Biochemist: The target is the flagellar protein FliT from Clostridia: MANRPALFREMLETTRKILAIVQGIPSPEPGNTEEYEAGLRALADLLASREKVAKALDGLGPAVAPREREEIRSLLGQIRKLDVQIADALEAHQKDLAGLLRQVREGKKALTYLRVPGPGTGVVFDYKK

The starting antibody Fv, numbered sequentially along each chain, is: VH: EVQLEESGPELVRPGTSVKISCKASGYTSNEVIDGWVKQRPGHGFEWIGDIVPEYDLGTNNEKFRGKAILTADTSSSTAYMQLSSLTSEDSAVYFCARRRFGEYYFDYWGQGTSVTVSS VL: DIVLTQAAFSNPVTLGASASISCRSSKSVVGLFQFNNLYWYLQKPGQSPQLLIYQISNRYSGAPDRFSGSGSGTDFTLRISRVEAEDVGVYYCAQNRVYRVTFGGGTKLEIK

Predicted complex (target, then binder):
Amino acid sequence: MANRPALFREMLETTRKILAIVQGIPSPEPGNTEEYEAGLRALADLLASREKVAKALDGLGPAVAPREREEIRSLLGQIRKLDVQIADALEAHQKDLAGLLRQVREGKKALTYLRVPGPGTGVVFDYKK
Amino acid sequence: EVQLEESGPELVRPGTSVKISCKASGYTSNEVIDGWVKQRPGHGFEWIGDIVPEYDLGTNNEKFRGKAILTADTSSSTAYMQLSSLTSEDSAVYFCARRRFGEYYFDYWGQGTSVTVSS
Amino acid sequence: DIVLTQAAFSNPVTLGASASISCRSSKSVVGLFQFNNLYWYLQKPGQSPQLLIYQISNRYSGAPDRFSGSGSGTDFTLRISRVEAEDVGVYYCAQNRVYRVTFGGGTKLEIK
Repeated sequence: MANRPALFREMLETTRKILAIVQGIPSPEPGNTEEYEAGLRALADLLASREKVAKALDGLGPAVAPREREEIRSLLGQIRKLDVQIADALEAHQKDLAGLLRQVREGKKALTYLRVPGPGTGVVFDYKK
Repeated sequence: EVQLEESGPELVRPGTSVKISCKASGYTSNEVIDGWVKQRPGHGFEWIGDIVPEYDLGTNNEKFRGKAILTADTSSSTAYMQLSSLTSEDSAVYFCARRRFGEYYFDYWGQGTSVTVSS
Repeated sequence: DIVLTQAAFSNPVTLGASASISCRSSKSVVGLFQFNNLYWYLQKPGQSPQLLIYQISNRYSGAPDRFSGSGSGTDFTLRISRVEAEDVGVYYCAQNRVYRVTFGGGTKLEIK
């Protein structure tokens, strides 16, 4: 039986894994398509896991014990800090993708497709090996 | 249905403080985020900050650091924003707005509170 | 911070015609995953803002089906088919990049 602090602890751990994946995904290049796509798949799976935790939290009643409140405040604070780091790391990847698209536009490299990690989650690029 | 009712208009002197309230009804979840937005003619909307009332955890726009303090009283389902050291630049309509945790858009808005700072 | 740019006024339109309102962002707001989402609000005269479109193109519950959103990268458009008198107001695009909300300057819809 899930409880509120346990769900937030799971969300924190999942968020740490998300950051690690985003930081570990290589810059997109024609020669690393499989590695890049594998990274995006792992990220999509973790985001789906995080959403399941959020839905489970919605299923709990409004009652929060005072002791639980302090723990959850700390966990939520940590999650929010990680989310900022994740957003910054994703922005760096978006800049690398923009650079790759500029090279394709100038005729320097062939662009292949990127697998979309999930519905409504991002921009699809064709990335050709 | 969620409804947000803000406190009434304020006419205040420069250098003073004002506290605006936003009372919510119709919520059934603890995981909500109260946001505050400033609207001035010719300046559009400026986001002031958010607070997660149940956990007293928030994020403020740096432009409003030292100007706006966000608090909440979950027992009365009321969010508050205190503006300090008022100047004519603080004359505006202030909206409270609410979003669910995990959502990034405000789907419920208060009616707005007019603050007029005049000498 | 992400700057959202809108023209202050739309081209005037006749009732029943289509209108388009543009929003340009200083950085990409097309979210990879759940970040950098773009929204459209309408503020009718004397009223609070109301949400029309979320996540670029999804109509919020209760928004008329003549409203649609599109765009990618840094360029976004709100389209209003068959403009009605009740559509008069100021249209704002907005984004929320991880607890940092910014709004466009608003575009006033004018009817001839």

Structural biologist: Every structure and outcome here is a computed prediction, with no experimental confirmation.

Biochemist: Does the first candidate, heavy Leu57 to Gly, lose or gain affinity?

Structural biologist: It loses a great deal of predicted affinity. The leucine rests against FliT Leu76, and with glycine no reliable pose emerges. Removing the side chain probably uncovers a hydrophobic patch. The starting design remains our baseline.

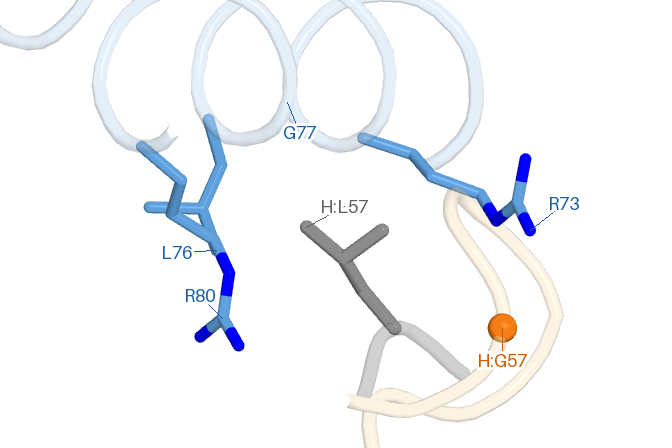
Heavy Leu57 to Gly, with the old side chain in gray, the new residue in orange, and FliT Arg73, Leu76, Gly77 and Arg80 in blue. Throughout, dashed lines are the polar contacts of just the one model drawn; the description keeps to bonds found in a majority of the models.

Biochemist: Does heavy Asp56 to Phe with light Leu32 to Tyr improve binding, or is it a liability?

Structural biologist: It's predicted to be a serious liability. The aspartate only grazes FliT Arg73, while the leucine lies against FliT Leu90. The candidate cannot be placed confidently, so I can't tell whether either ring crowds the interface.

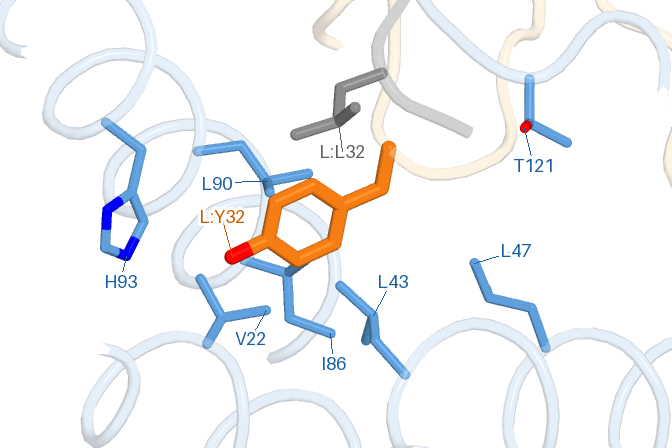
Light Leu32 to Tyr, with FliT Leu43, Leu47 and Leu90.

Biochemist: Is heavy Thr59 to His a downgrade from the baseline?

Structural biologist: Yes, a large predicted downgrade. Threonine hydrogen-bonds to FliT Arg80. Histidine's bulkier ring may not fit where that small hydroxyl does, though its pose is too uncertain to confirm this.

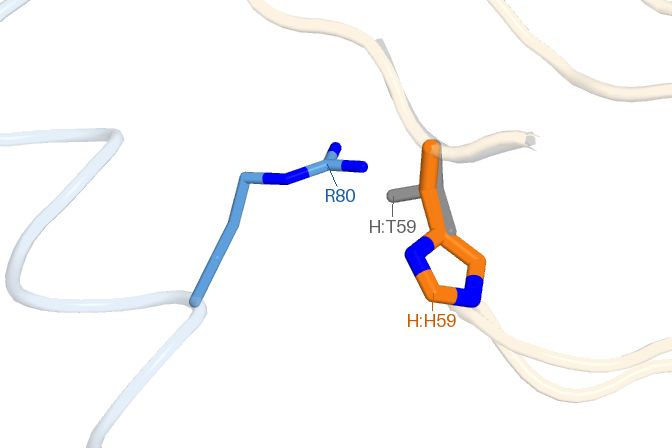
Heavy Thr59 to His, with FliT Arg80.

Biochemist: What happens to affinity with heavy Glu31 to Asp and heavy Arg100 to Val?

Structural biologist: Predicted affinity falls sharply, with no dependable pose. In the baseline, the glutamate forms a salt bridge with FliT Arg4, and the arginine with FliT Asp58. Aspartate shortens one partner and valine removes the other's charge, so either could be responsible.

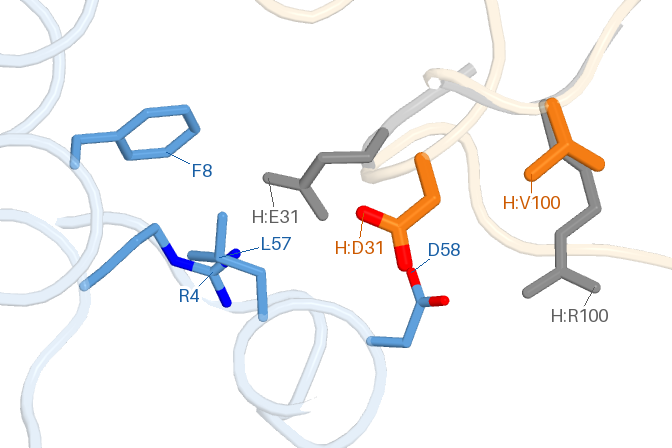
Heavy Glu31 to Asp and Arg100 to Val, with FliT Arg4 and Asp58.

Biochemist: Does light Lys27 to Val with light Val98 to Arg lose or gain affinity?

Structural biologist: It loses predicted affinity. The first edit removes a salt bridge to FliT Glu91. The second puts a long, charged chain where valine nestles against FliT Asp83, Val84 and Ala87. Both could hurt, but the new pose is uncertain.

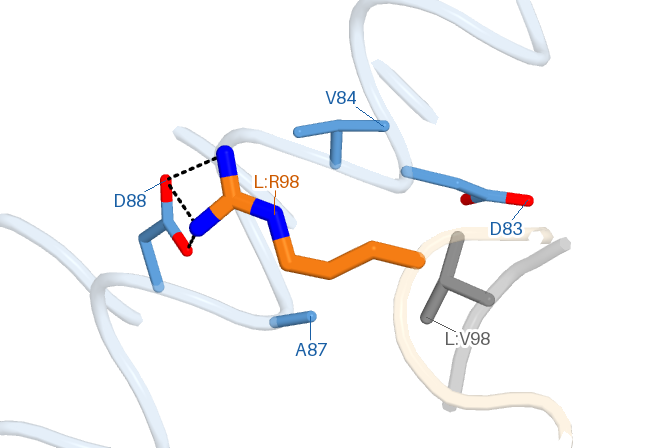
Light Val98 to Arg, with FliT Asp83, Val84, Ala87 and Asp88.

Biochemist: Is light Phe35 to Leu an improvement or a liability?

Structural biologist: Neither; it's predicted to be neutral. The ring covers FliT Ile86 and Leu90, whereas leucine just brushes FliT Leu47 in a shifted pose. Light Tyr99 gains packing against FliT Asp83, which may compensate. The edit isn't kept.

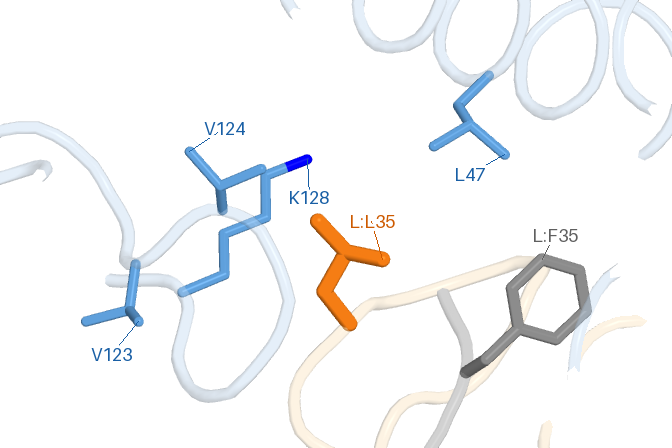
Light Phe35 to Leu, with FliT Leu47, Val123 and Val124.

Biochemist: Should heavy Leu57 to Tyr count as a downgrade?

Structural biologist: No, essentially a lateral move in the prediction, so leucine stays. As the pose shifts, tyrosine keeps FliT Leu76 and also reaches Arg73, Gly77 and Arg80. Given the glycine result, this position seems to need a substantial side chain without rewarding extra bulk.

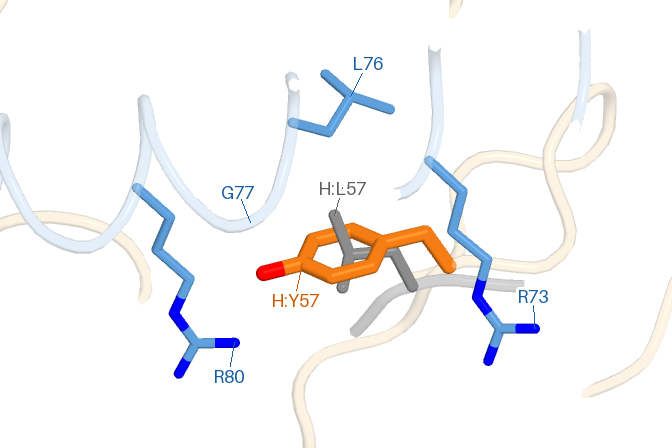
Heavy Leu57 to Tyr, with FliT Arg73, Leu76, Gly77 and Arg80.

Biochemist: What does heavy Glu54 to Thr do to affinity?

Structural biologist: Predicted affinity rises, and this becomes the baseline. Threonine gives up the salt bridge to FliT Arg69 but keeps the backbone hydrogen bond to it and the contact with FliT Val64. Neighbouring heavy Tyr55 gains packing against FliT Phe8 and Leu76, so the shorter residue may let that ring settle better.

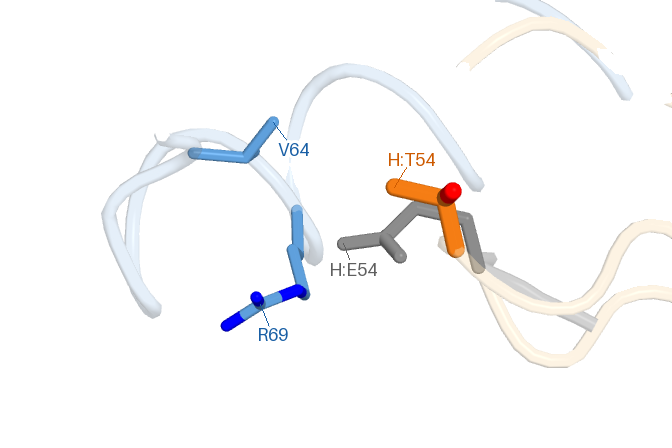
Heavy Glu54 to Thr, with FliT Val64 and Arg69.

Biochemist: Does light Arg97 to Ser lose or gain affinity?

Structural biologist: Neither gain nor loss is predicted, and the baseline stands. Arginine bridges to FliT Asp88 and Glu91 and bonds to the backbone of FliT Ala87; serine makes no lasting contact. Those salt bridges may be worth little, or new contacts from light Leu32 and Phe33 in the shifted pose may offset them.

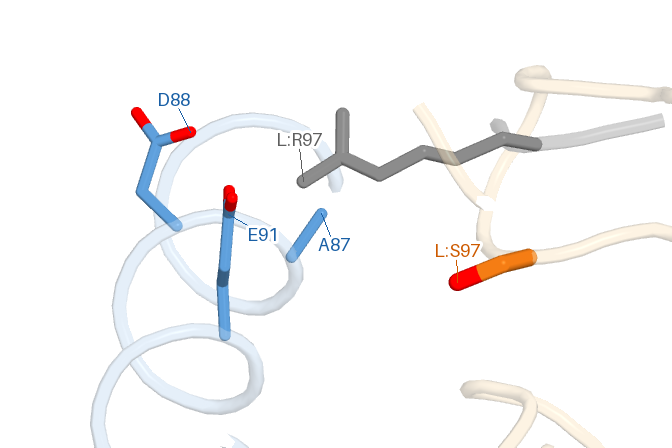
Light Arg97 to Ser, with FliT Ala87, Asp88 and Glu91.

Biochemist: Does heavy Tyr55 to Leu improve binding, or is it a liability?

Structural biologist: It's a major predicted liability. Tyrosine spreads across FliT Phe8, Val64, Arg69, Ile72 and Leu76, and leucine yields no convincing pose. Hydrophobicity alone seems insufficient without the broad ring or its hydroxyl.

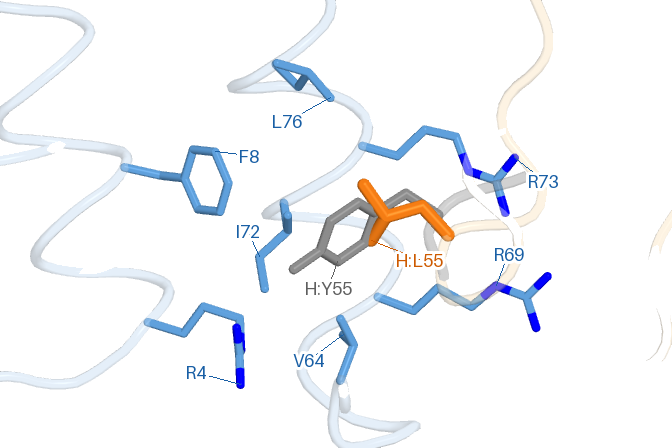
Heavy Tyr55 to Leu, with FliT Phe8, Ile72 and Leu76.

Biochemist: Is light Gly31 to Ser with light Arg97 to Tyr a downgrade?

Structural biologist: No, a predicted upgrade, and both edits join the baseline. Serine loses glycine's faint touch on FliT Gln94, while tyrosine lies against FliT Ala87 without arginine's salt bridges. The pose shifts, bringing heavy Asn30, Tyr55 and Phe101 against FliT Val64, Arg73 and Leu57, respectively. That may explain the gain, but neither edit can be credited alone.

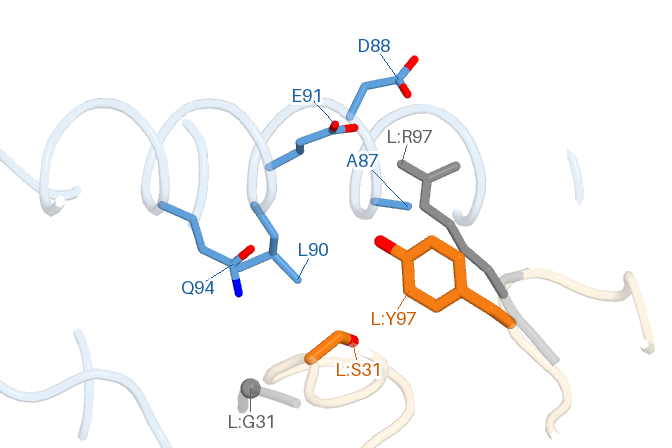
Light Gly31 to Ser and Arg97 to Tyr, with FliT Ala87, Glu91 and Gln94.

Biochemist: What happens to affinity with heavy Glu31 to Arg?

Structural biologist: Modelled affinity falls steeply. Glutamate pairs with FliT Arg4 and touches FliT Leu57; arginine instead bridges to FliT Glu51 and Asp58. The pose moves, and heavy Asn30 trades its hold on FliT Pro62 and Val64 for a bond to FliT Leu60. Repulsion from FliT Arg4 may drive the rearrangement.

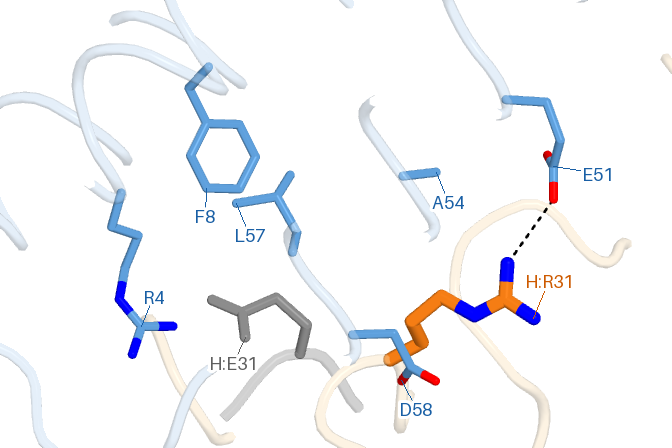
Heavy Glu31 to Arg, with FliT Arg4, Glu51 and Asp58.

Biochemist: Does light Phe33 to Trp with light Asn36 to Thr lose or gain affinity?

Structural biologist: Neither, as modelled, so the baseline is unchanged. The larger ring keeps FliT Asp83 and exchanges FliT Ile86 for Arg50, while light position 36 has no steady contact either way. In the shifted pose, heavy Glu31 gains FliT Phe8 but heavy Phe101 loses FliT Met11 and Leu57, perhaps an even trade.

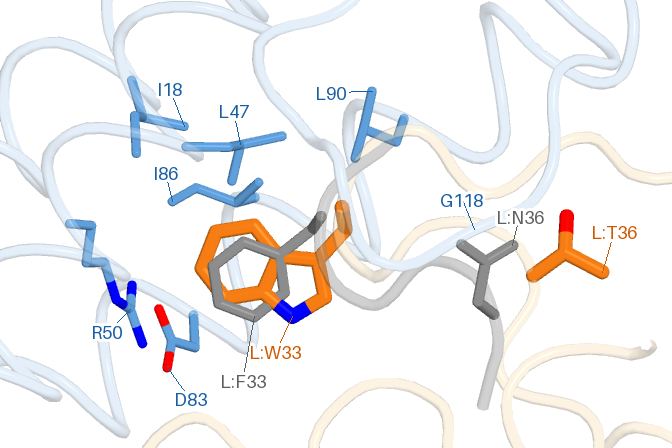
Light Phe33 to Trp and Asn36 to Thr, with FliT Arg50, Asp83 and Ile86.

Biochemist: Is heavy Tyr55 to Gln with light Tyr99 to Ser an improvement or a liability?

Structural biologist: A severe predicted liability, with no trustworthy pose. The heavy tyrosine lies along FliT Arg69, Ile72, Arg73 and Leu76; the light one touches FliT Arg80 and hydrogen-bonds to FliT Asp83. The earlier leucine result makes me suspect heavy position 55, though this pair cannot establish that.

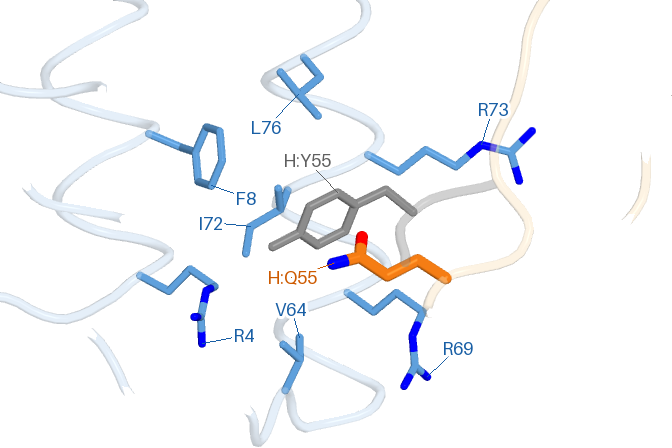
Heavy Tyr55 to Gln, with FliT Arg69, Ile72, Arg73 and Leu76.

Biochemist: Should heavy Ser29 to His with heavy Gly102 to Ser count as a downgrade?

Structural biologist: No, a computed upgrade, and the new baseline. Neither original residue holds the target steadily. Now histidine meets FliT Asp58 and hydrogen-bonds to its backbone, while serine sits against FliT Ala54 and Lys55. Together they apparently outweigh the packing that heavy Phe101 and light Leu32 lose as the pose adjusts.

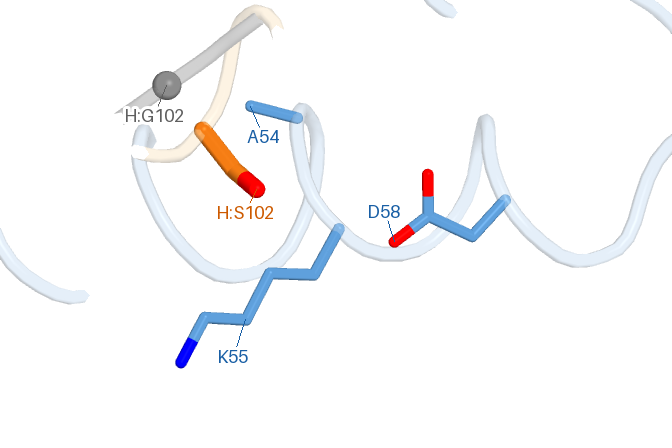
Heavy Gly102 to Ser, with FliT Ala54, Lys55 and Asp58.

Biochemist: What does light Tyr99 to Gly do to affinity?

Structural biologist: Predicted affinity holds steady, and tyrosine stays. Its contacts with FliT Arg80 and Asp83 vanish, but the pose shifts and heavy Asp50 forms a salt bridge with that arginine, possibly compensating. This further implicates heavy Tyr55 in the loss when both tyrosines are replaced.

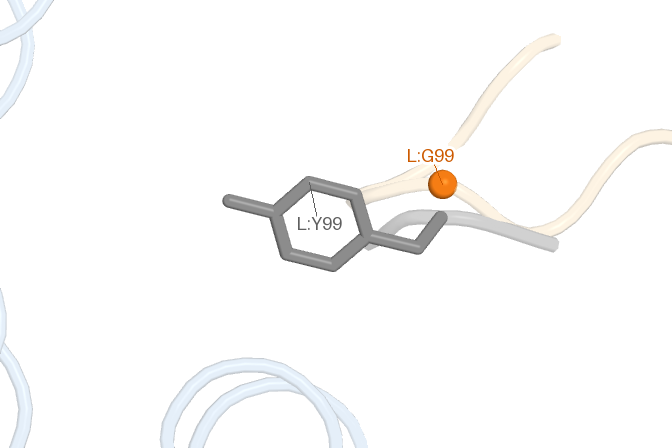
Light Tyr99 to Gly, with no FliT residue near enough to draw.

Biochemist: Does heavy Glu31 to Leu lose or gain affinity?

Structural biologist: It gains predicted affinity and is kept. Leucine gives up the salt bridge to FliT Arg4 and only skims FliT Arg4, Phe8, Leu57 and Asp58, so the benefit may be indirect. In the shifted pose, heavy Tyr55 hydrogen-bonds to that arginine, and heavy Asn30 moves its hydrogen bond from the backbone of FliT Pro62 to that of Leu60.

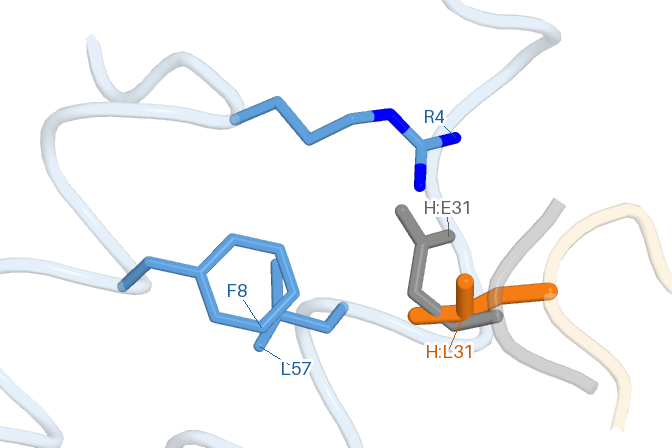
Heavy Glu31 to Leu, with FliT Arg4, Phe8 and Leu57.

Biochemist: Which design is best overall?

Structural biologist: That candidate, which carries heavy Ser29 to His, Glu31 to Leu, Glu54 to Thr and Gly102 to Ser, plus light Gly31 to Ser and Arg97 to Tyr. It is predicted to bind far better than the start, with moderate confidence in its interface.

Its sequence is: VH: EVQLEESGPELVRPGTSVKISCKASGYTHNLVIDGWVKQRPGHGFEWIGDIVPTYDLGTNNEKFRGKAILTADTSSSTAYMQLSSLTSEDSAVYFCARRRFSEYYFDYWGQGTSVTVSS VL: DIVLTQAAFSNPVTLGASASISCRSSKSVVSLFQFNNLYWYLQKPGQSPQLLIYQISNRYSGAPDRFSGSGSGTDFTLRISRVEAEDVGVYYCAQNYVYRVTFGGGTKLEIK

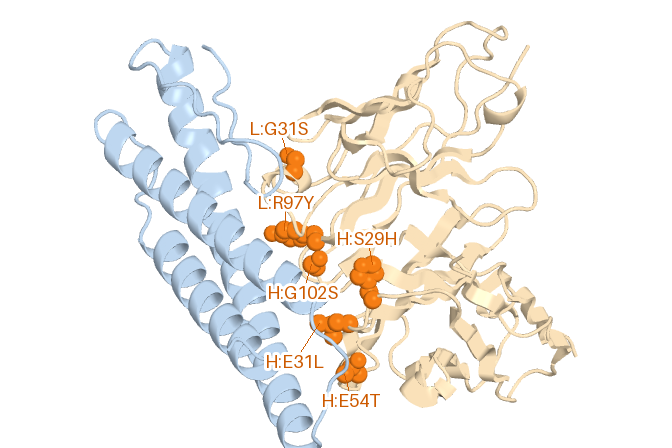
The final complex, with FliT pale blue, the antibody pale orange, and side chains that differ from the start as orange spheres.

Biochemist: What does FliT want from a binder?

Structural biologist: The predictions favor a hydrophobic core around FliT Phe8 and Leu76, covered by heavy Tyr55, the untested heavy Phe101, and leucine or tyrosine at heavy 57. Around it, they favor threonine at heavy 54 and 59, leucine at heavy 31, and heavy His29 together with Ser102 near FliT Asp58. Light Val98 and Tyr97, the latter introduced with light Ser31, cover FliT Ala87, while light 33, 35 and 99 appear more forgiving.

They argue against leucine or probably glutamine at heavy 55, glycine at heavy 57, histidine at heavy 59 and arginine at heavy 31. They also discourage chasing salt bridges for their own sake: several improved candidates give them up, and how the neighbouring residues settle seems to matter more.